# A nanobody against the mitochondrial ATP synthase gamma subunit

We start with a 124-residue nanobody that has no well-defined way of sitting on its target, the gamma subunit of mitochondrial ATP synthase (ATPC) from Arabidopsis thaliana. Every complex here is a computed model, and every binding outcome is a prediction from those models, with nothing measured.

The target sequence: ISTQVVRNRMKSVKNIQKITKAMKMVAASKLRAVQGRAENSRGLWQPFTALLGDNPSIDVKKSVVVTLSSDKGLCGGINSTVVKVSRALYKLNAGPEKEVQFVIVGEKAKAIMFRDSKNDIVLSVTELNKNPLNYAQVSVLADDILKNVEFDALRIVYNKFHSVVAFLPTVSTVLSPEIIEKESEIGGKLGELDSYEIEGGETKGEILQNLAEFQFSCVMFNAVLENACSEMGARMSAMDSSSRNAGEMLDRLTLTYNRTRQASITTELIEIISGASALEAAK

The starting nanobody: EVQLVESGGGVVQPGRSLRLSCAASGFTFSDYAMHWVRQAPGKGLEWIGNIYYSGSTFYNPSLKSLVTISRDDSTNTLYLQMNSLRAEDTAIYYCARLPKYYSWPGTRLSFDYWGKGTLVTVSS

Modelled complex:
Amino acid sequence: ISTQVVRNRMKSVKNIQKITKAMKMVAASKLRAVQGRAENSRGLWQPFTALLGDNPSIDVKKSVVVTLSSDKGLCGGINSTVVKVSRALYKLNAGPEKEVQFVIVGEKAKAIMFRDSKNDIVLSVTELNKNPLNYAQVSVLADDILKNVEFDALRIVYNKFHSVVAFLPTVSTVLSPEIIEKESEIGGKLGELDSYEIEGGETKGEILQNLAEFQFSCVMFNAVLENACSEMGARMSAMDSSSRNAGEMLDRLTLTYNRTRQASITTELIEIISGASALEAAK
Amino acid sequence: EVQLVESGGGVVQPGRSLRLSCAASGFTFSDYAMHWVRQAPGKGLEWIGNIYYSGSTFYNPSLKSLVTISRDDSTNTLYLQMNSLRAEDTAIYYCARLPKYYSWPGTRLSFDYWGKGTLVTVSS
């Protein structure tokens, strides 16, 4: 192997190191921009979920699994994890009189699940993060789901952000207004809403529908933000590892370059001495 | 080539029932949600309802008690059953296909292929 080949490899590895460091910095900036919003959104839906129910083990006839993934790779295992959880939910909830369907957000889960779950996918959305994330964008997506997908329970699968080195696969369950009313009448928890019908002029059904829609939008907003944070954190970790590996490889190539160069100089000096000796002998 | 061809329209008396058909070709019919939309003379488009590949249906609330949508995947045919027809149901009826997959953001769910429509006239 020549010193020029080693030098060219060193140049390539150095460029990879620079690129991965830049990608880490971009991911860090994007994480910082969204992390506070994700944390602030965690509390918005919890009181509504306590009132409306989120029973993750509820036995319903129609379940829809909303799988949140990224559009871009190089973010560790966040995409394979949500696909794995989504498939597990399918196996647990599918049966002779039970239907499970998928709504997929993000190119990566779409690509994985399209191969073997195509017939169970009712909606697939990509490039959600192409514009800056805000509640308005996510509420439009939530509205599209509610208008085009029938369900008794929605199960939102995402990676909850814990830290740049940790994310938690999470399932949040949102129930249809019909199921909420049925479960609450058994327990008697929605009696307070009857007074609102009298005072506000709205029916119990209209109030419940509005609350469920708001709950779903809030859970979706938080889930999308959490998954974006987890994506950026995982990408930071992946890029950090790649940059360190490139640095280690550069160090090893530097040693190889120096050894190769030194050996080449030694050989040249021996040839020069030998040639000079041969010329003197020939005199 | 994707094609949607509606049939079954015509003149019908008030109070009668009518079933419209939409023959689909050029795509895997069983993979798509299918919709019915109508347009009364001088009016805008009115969404009637849809049916997903699973058989699940959604209806315009104002029409829910009057219509039934079904599909037969073995014949690639979409159906619209209309009951107790009134003069206000006079319209051109279209079937339309909704794509399963779309890119965000500037794309709301919208129909990518439409039939030419079939005219239903409700008159005595």
């Amino acid at each position: 192997i020549s010193t020029q080949v080693v030098r060219n490899r060193m140049k390539s590895v150095k460029n990879i190191q620079k690129i991965t460091k830049a990608m880490k910095m971009v991911a860090a900036s994007k994480l910082r921009a969204v992390q506070g919003r994700a944390e602030n959104s965690r509390g918005l839906w919890q009181p509504f979920t306590a009132l409306l129910g989120d029973n993750p083990s509820i036995d319903v006839k129609k379940s829809v699994v909303v799988t949140l993934s990224s559009d871009k790779g190089l973010c560790g295992g966040i995409n394979s994890t949500v696909v794995k959880v989504s498939r597990a939910l399918y196996k647990l909830n599918a049966g002779p009189e039970k239907e499970v369907q998928f709504v997929i957000v993000g190119e990566k889960a779409k690509a994985i699940m399209f191969r073997d779950s195509k017939n169970d996918i009712v909606l697939s959305v990509t490039e959600l993060n192409k514009n800056p994330l805000n509640y308005a964008q996510v509420s439009v997506l939530a509205d599209d789901i509610l208008k085009n997908v029938e369900f008794d329970a929605l199960r939102i699968v995402y990676n909850k952000f814990h830290s740049v080195v940790a994310f938690l696969p999470t399932v949040s369950t949102v129930l249809s207004p019909e199921i909420i009313e049925k479960e609450s009448e058994i327990g008697g928890k929605l009696g307070e809403l009857d007074s609102y019908e009298i005072e506000g002029g709205e029916t119990k059904g209209e109030i419940l529908q509005n609350l469920a829609e708001f709950q779903f939008s809030c859970v979706m907003f938080n889930a999308v933000l959490e998954n974006a944070c987890s994506e950026m954190g995982a990408r930071m970790s992946a890029m950090d590892s790649s940059s360190r590996n490139a640095g280690e490889m550069l160090d090893r190539l530097t040693l190889t370059y120096n050894r190769t160069r030194q050996a080449s100089i030694t050989t040249e000096l021996i040839e020069i001495i030998s040639g000079a000796s041969a010329l003197e002998a020939a005199k | 080539e994707v094609q949607l061809v509606e049939s079954g329209g015509g003149v019908v008396q008030p109070g009668r029932s009518l079933r419209l058909s939409c023959a689909a070709s050029g795509f895997t019919f069983s993979d798509y949600a299918m919709h019915w939309v109508r347009q009364a003379p001088g009016k805008g488009l009115e969404w009637i309802g849809n049916i997903y590949y699973s058989g699940s249906t959604f209806y315009n609330p104002s029409l829910k008690s009057l219509v039934t949508i079904s599909r037969d995947d073995s014949t690639n045919t979409l159906y619209l059953q209309m009951n107790s027809l009134r003069a206000e149901d006079t319209a051109i009826y279209y079937c339309a296909r909704l794509p399963k997959y779309y890119s965000w953001p500037g794309t709301r769910l919208s129909f990518d292929y439409w039939g030419k429509g079939t005219l239903v006239t409700v008159s005595s």

Residues are numbered sequentially along each chain, without an antibody numbering scheme. Each design is built on, and compared with, the best one so far, which we call the reference.

1. Here is the binder carrying Tyr53 to His in CDR2 and Pro105 to Ser in CDR3, which is predicted to bind as poorly as the reference. One mutation shrinks an aromatic side chain and the other frees the backbone, but neither molecule settles reliably on the target. We keep the starting design.

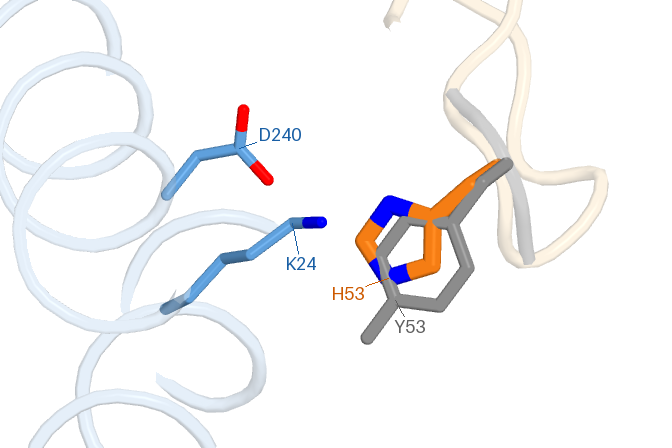
Tyr53 to His near target Lys24 and Asp240, with the old binder laid onto the new pose, the old side chain gray, the new one orange and target residues blue. Only one of the repeated predictions is pictured each time, with dashes for its possible hydrogen bonds; the description keeps to bonds found in a majority of the models.

2. The variant with Leu98 to Val, Pro99 to Thr and Pro105 to Ser behaves in the model as an equally poor binder. Replacing both prolines should loosen CDR3, yet the placement stays uncertain and we have no contacts to interpret. The reference is unchanged.

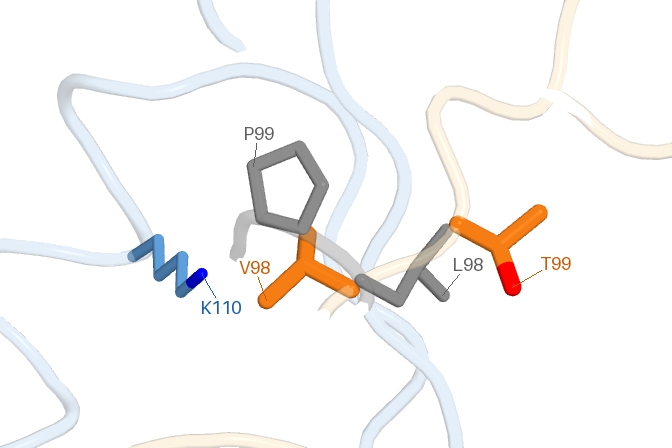
Leu98 to Val and Pro99 to Thr near target Lys110, with the old binder laid onto the new pose.

3. With Ala33 to Trp in CDR1 and Pro105 to Ser, the binder is predicted to hold the target more tightly. Tryptophan offers much more surface for packing, but the pose is still too uncertain for contacts to explain the gain. Both mutations go into the new reference.

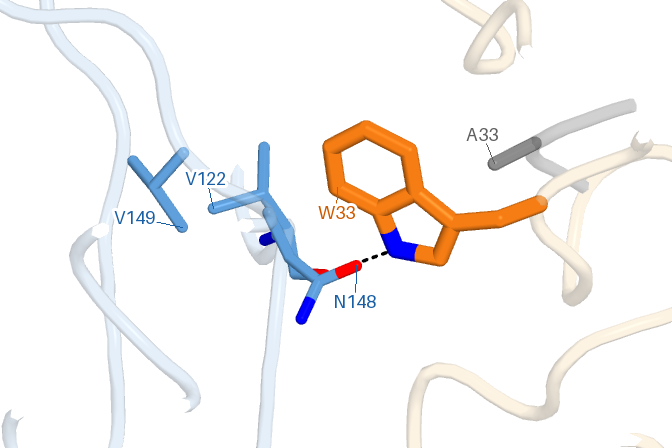
Ala33 to Trp, with target Val122, Asn148 and Val149.

4. Trp33 to Ala together with Pro99 to Gly probably leaves the binder holding less tightly, according to the model. Losing the large ring could matter, and so could a more flexible CDR3, but without a dependable pose we cannot tell. Trp33 and Pro99 stay.

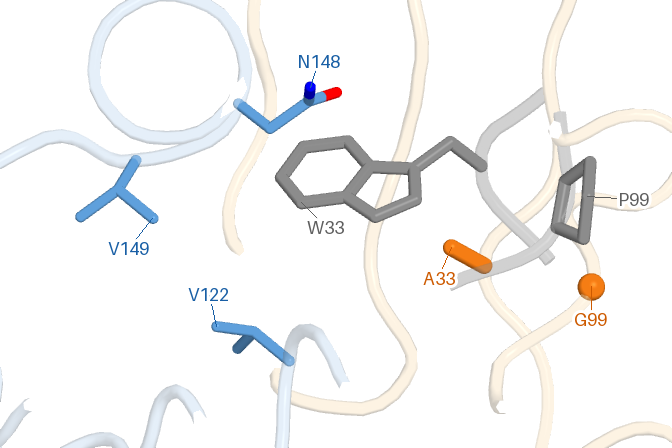
Trp33 to Ala and Pro99 to Gly, with target Val122, Asn148 and Val149.

5. Next is the binder carrying Trp33 to Ser and Leu98 to Phe, which is predicted to outperform the reference by a wide margin. A defined pose now appears. In CDR1, Ser33 lies against target Asn148 and hydrogen-bonds to it, while Phe98 in CDR3 rests on target Leu123, Asp144 and Asn148. A small polar group plausibly suits the asparagine, and a broad ring can cover the neighboring leucine. We cannot divide the credit, and we carry both mutations forward.

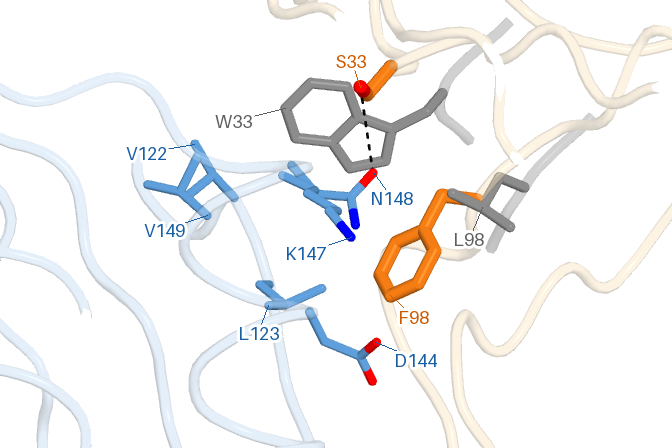
Trp33 to Ser and Leu98 to Phe, with target Val122, Leu123, Asp144, Lys147, Asn148 and Val149.

6. The variant with Ser33 to Ala, Phe98 to Leu and Pro99 to Ser is modelled as a severely compromised binder. The defined pose disappears. Alanine lacks the hydroxyl that serine offers target Asn148, and leucine lacks the flat ring that covers target Leu123. Pro99 only grazes Leu123, though it may help shape the loop. We keep the reference.

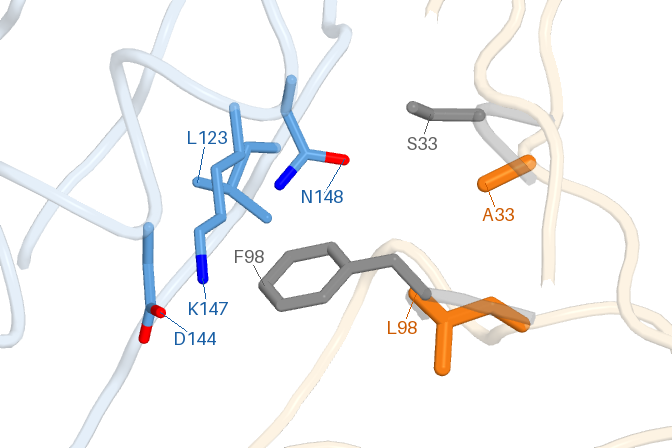
Phe98 to Leu and Ser33 to Ala, with target Leu123, Asp144, Lys147 and Asn148.

7. With Ser33 to Ala, Phe98 to Leu and, further along CDR3, Thr107 to Pro, the binder is expected to bind far less tightly. Again it has no reliable placement. Thr107 only brushes target Val140 in the reference, so the simplest reading is that this design and the previous one both suffer from losing Ser33 and Phe98, although the third mutation could contribute in each. The reference stands.

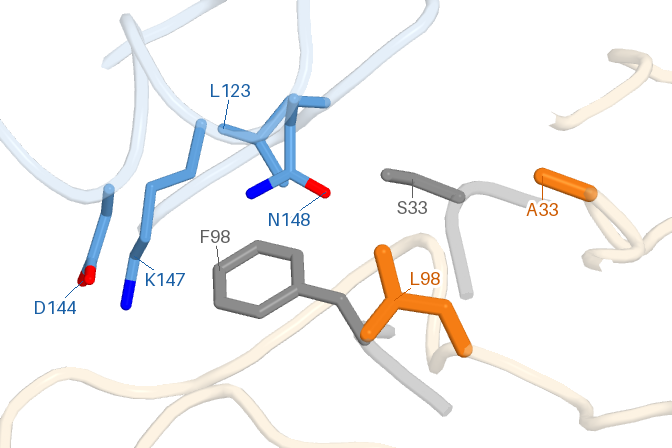
Phe98 to Leu and Ser33 to Ala in this design, beside target Leu123, Asp144, Lys147 and Asn148.

8. Ser33 to Gln, with Tyr113 to Val at the end of CDR3, leaves the binder with much weaker predicted binding. Gln33 hardly meets target Asn148, and its neighbors lose their hold too: binder His35 gives up its hydrogen bond to Asn148, and both His35 and framework Trp47 come away from target Lys147. New contacts from binder Lys100 to the backbone of target Ile121, and from binder Leu109 to target Asp144, do not compensate. Position 113 makes no lasting contact either way, so I suspect glutamine is too long for this snug arrangement. We take neither mutation.

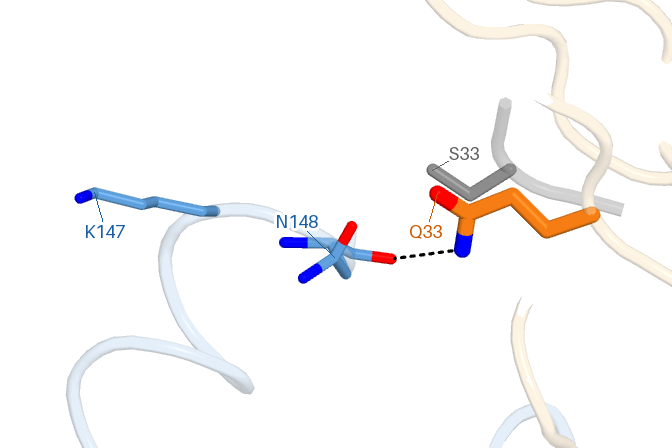
Ser33 to Gln, with target Lys147 and Asn148.

9. Here we have the binder carrying Ser33 to Thr, plus Leu109 to Glu and Ser110 to Pro in CDR3, which outperforms the reference in predicted binding. Thr33 still lies against target Asn148 and now hydrogen-bonds to its backbone, while binder Tyr53 gains a hydrogen bond to the backbone of target Glu150. Other contacts go: the backbone hydrogen bond from position 109 to target Asp144, the light touch of position 110 on that aspartate, and the packing of binder His35 against target Lys147. Threonine may fit more closely and proline may stiffen the loop, but neither effect is isolated. All three mutations enter the reference.

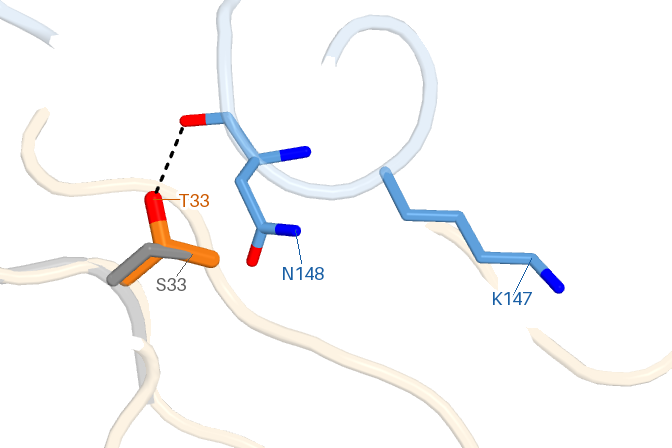
Ser33 to Thr, with target Lys147 and Asn148.

10. The variant with Tyr53 to His and Pro110 to Ser behaves in the model as roughly equivalent to the reference. Tyr53 leans on target Val122 and hydrogen-bonds to target Gln101 and the Glu150 backbone, whereas the shorter histidine only just reaches Gln101. Meanwhile, Ser110 hydrogen-bonds to target Asp144, and binder His35 returns to target Lys147. The gains may offset the losses, or these contacts may count for little. The reference stays.

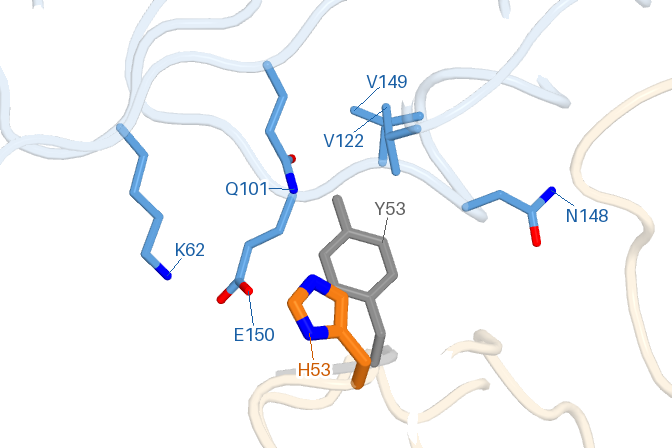
Tyr53 to His, with surrounding target residues including Gln101, Val122 and Glu150.

11. With Thr33 to Val, Tyr53 to His and Pro110 to Ser, the binder is predicted to bind about as tightly as the reference. Valine has threonine's shape without its hydroxyl, and it keeps the packing against target Asn148 while losing the hydrogen bond. His53 and Ser110 skim target Gln101 and Asp144, respectively, and binder His35 again meets target Lys147. Only Val33 separates this from design 10, which suggests that fit matters more at position 33 than the hydrogen bond. We carry nothing forward.

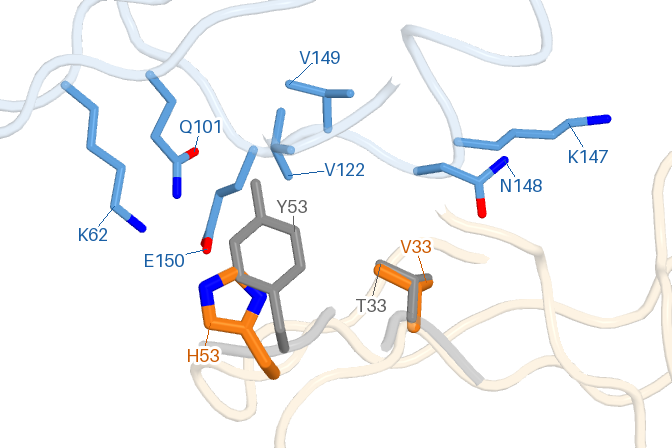
Tyr53 to His and Thr33 to Val, with target residues including Gln101, Val122, Lys147, Asn148 and Glu150.

12. Tyr53 to Leu with Phe98 to Ser is expected to leave the binder holding far less tightly. Ser98 makes none of the ring's contacts with target Leu123, Asp144 and Asn148, and the pose shifts. Leu53 trades the tyrosine's partners for Asn148, binder His35 loses its hydrogen bond to that residue, and binder Thr33 stops packing there and bonds to its side chain instead of its backbone. New hydrogen bonds from binder Lys100 and Ser103, to the target's Ile121 backbone and Glu127, are not enough. Since position 53 tolerates histidine, losing Phe98 is the likelier cause, though leucine may add to it. We keep the reference.

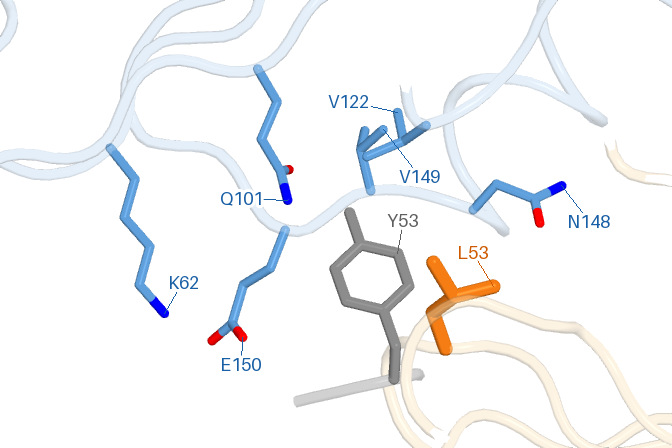
Tyr53 to Leu, with target residues including Gln101, Val122, Asn148 and Glu150.

13. Now take the binder carrying Tyr53 to His, Ser56 to Arg and Pro110 to Ser, which is predicted to underperform the reference. Ser56, in CDR2, hydrogen-bonds to target Glu150, whereas arginine makes only glancing contact with target Glu150 and Gln209. His53 and Ser110 have no stable partners, and binder Tyr52 comes off target Val149. Arg56 is the only difference from design 10, so the loss points to it. Its charge complements the glutamate, but it is probably too long to take serine's place. The reference is unchanged.

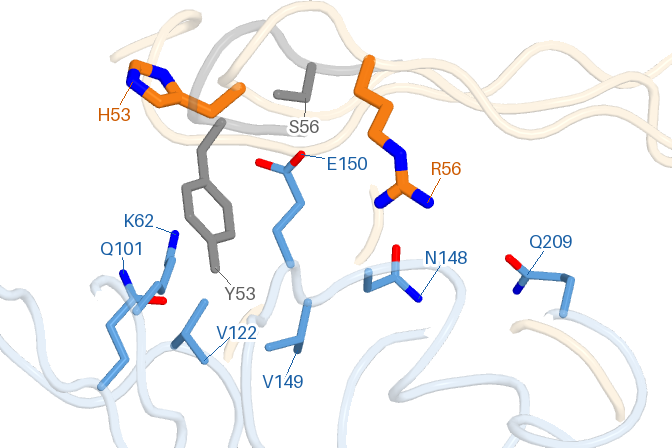
Tyr53 to His and Ser56 to Arg, with target residues including Gln101, Val149, Glu150 and Gln209.

14. The variant with Pro110 to Ser and Tyr113 to Val is computed to bind about as well as the reference. Unlike the proline, Ser110 lightly touches target Asp144, and binder His35 regains its packing against target Lys147. Position 113 has no steady partner before or after. Tolerance of Val113 here supports the idea that Gln33 is the trouble in design 8. We keep the reference.

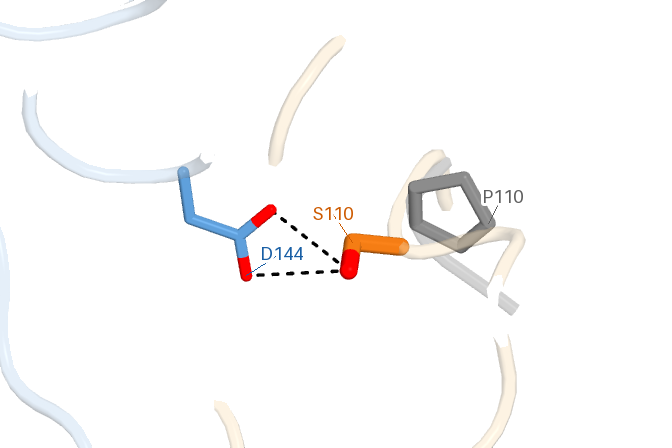
Pro110 to Ser, with target Asp144.

The best design overall is design 9, which differs from the start by Ala33 to Thr, Leu98 to Phe, Pro105 to Ser, Leu109 to Glu and Ser110 to Pro. It is predicted to bind far better than the starting nanobody, with moderate confidence in the modelled interface.

Its sequence: EVQLVESGGGVVQPGRSLRLSCAASGFTFSDYTMHWVRQAPGKGLEWIGNIYYSGSTFYNPSLKSLVTISRDDSTNTLYLQMNSLRAEDTAIYYCARFPKYYSWSGTREPFDYWGKGTLVTVSS

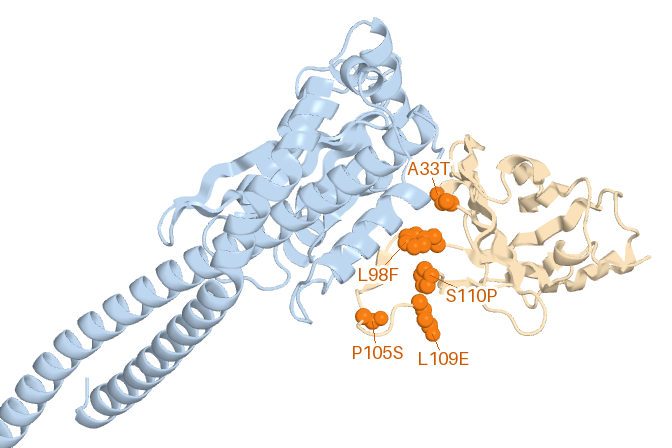
The whole final complex, with the target pale blue, the binder pale orange and the side chains that differ from the start as orange spheres.

So what does this target want from a binder? The predictions favor a grip on two adjoining surfaces. One is the target strand from Leu123 to Thr126, where binder Lys100, Tyr102 and Trp104 pair backbone to backbone with Ser124 and Thr126. Aromatic side chains fill in around it: binder Tyr101 lies on target Phe114, Tyr102 covers target Leu123 and Val125 and hydrogen-bonds to Asp144, and Trp104 nestles among target Val125, Leu128, Gln137, Val140 and Leu141. These binder residues are never varied, so their value is inferred from contacts alone.

The other surface runs from target Leu146 to Glu150. Binder Tyr52 lies along it, Trp47, Asn50 and Phe58 meet target Lys147, Thr33 and His35 hold target Asn148, and Ser54 and Ser56 hydrogen-bond to target Glu150.

The predictions favor an aromatic ring at binder position 98 to bridge these surfaces, together with a compact residue at 33, whether serine, threonine or valine, and a short hydrogen-bonding residue at 56. They allow tyrosine or histidine at 53, proline or serine at 110, and tyrosine or valine at 113. In this pose, they argue against a long side chain at 33, arginine at 56, and giving up the ring at 98.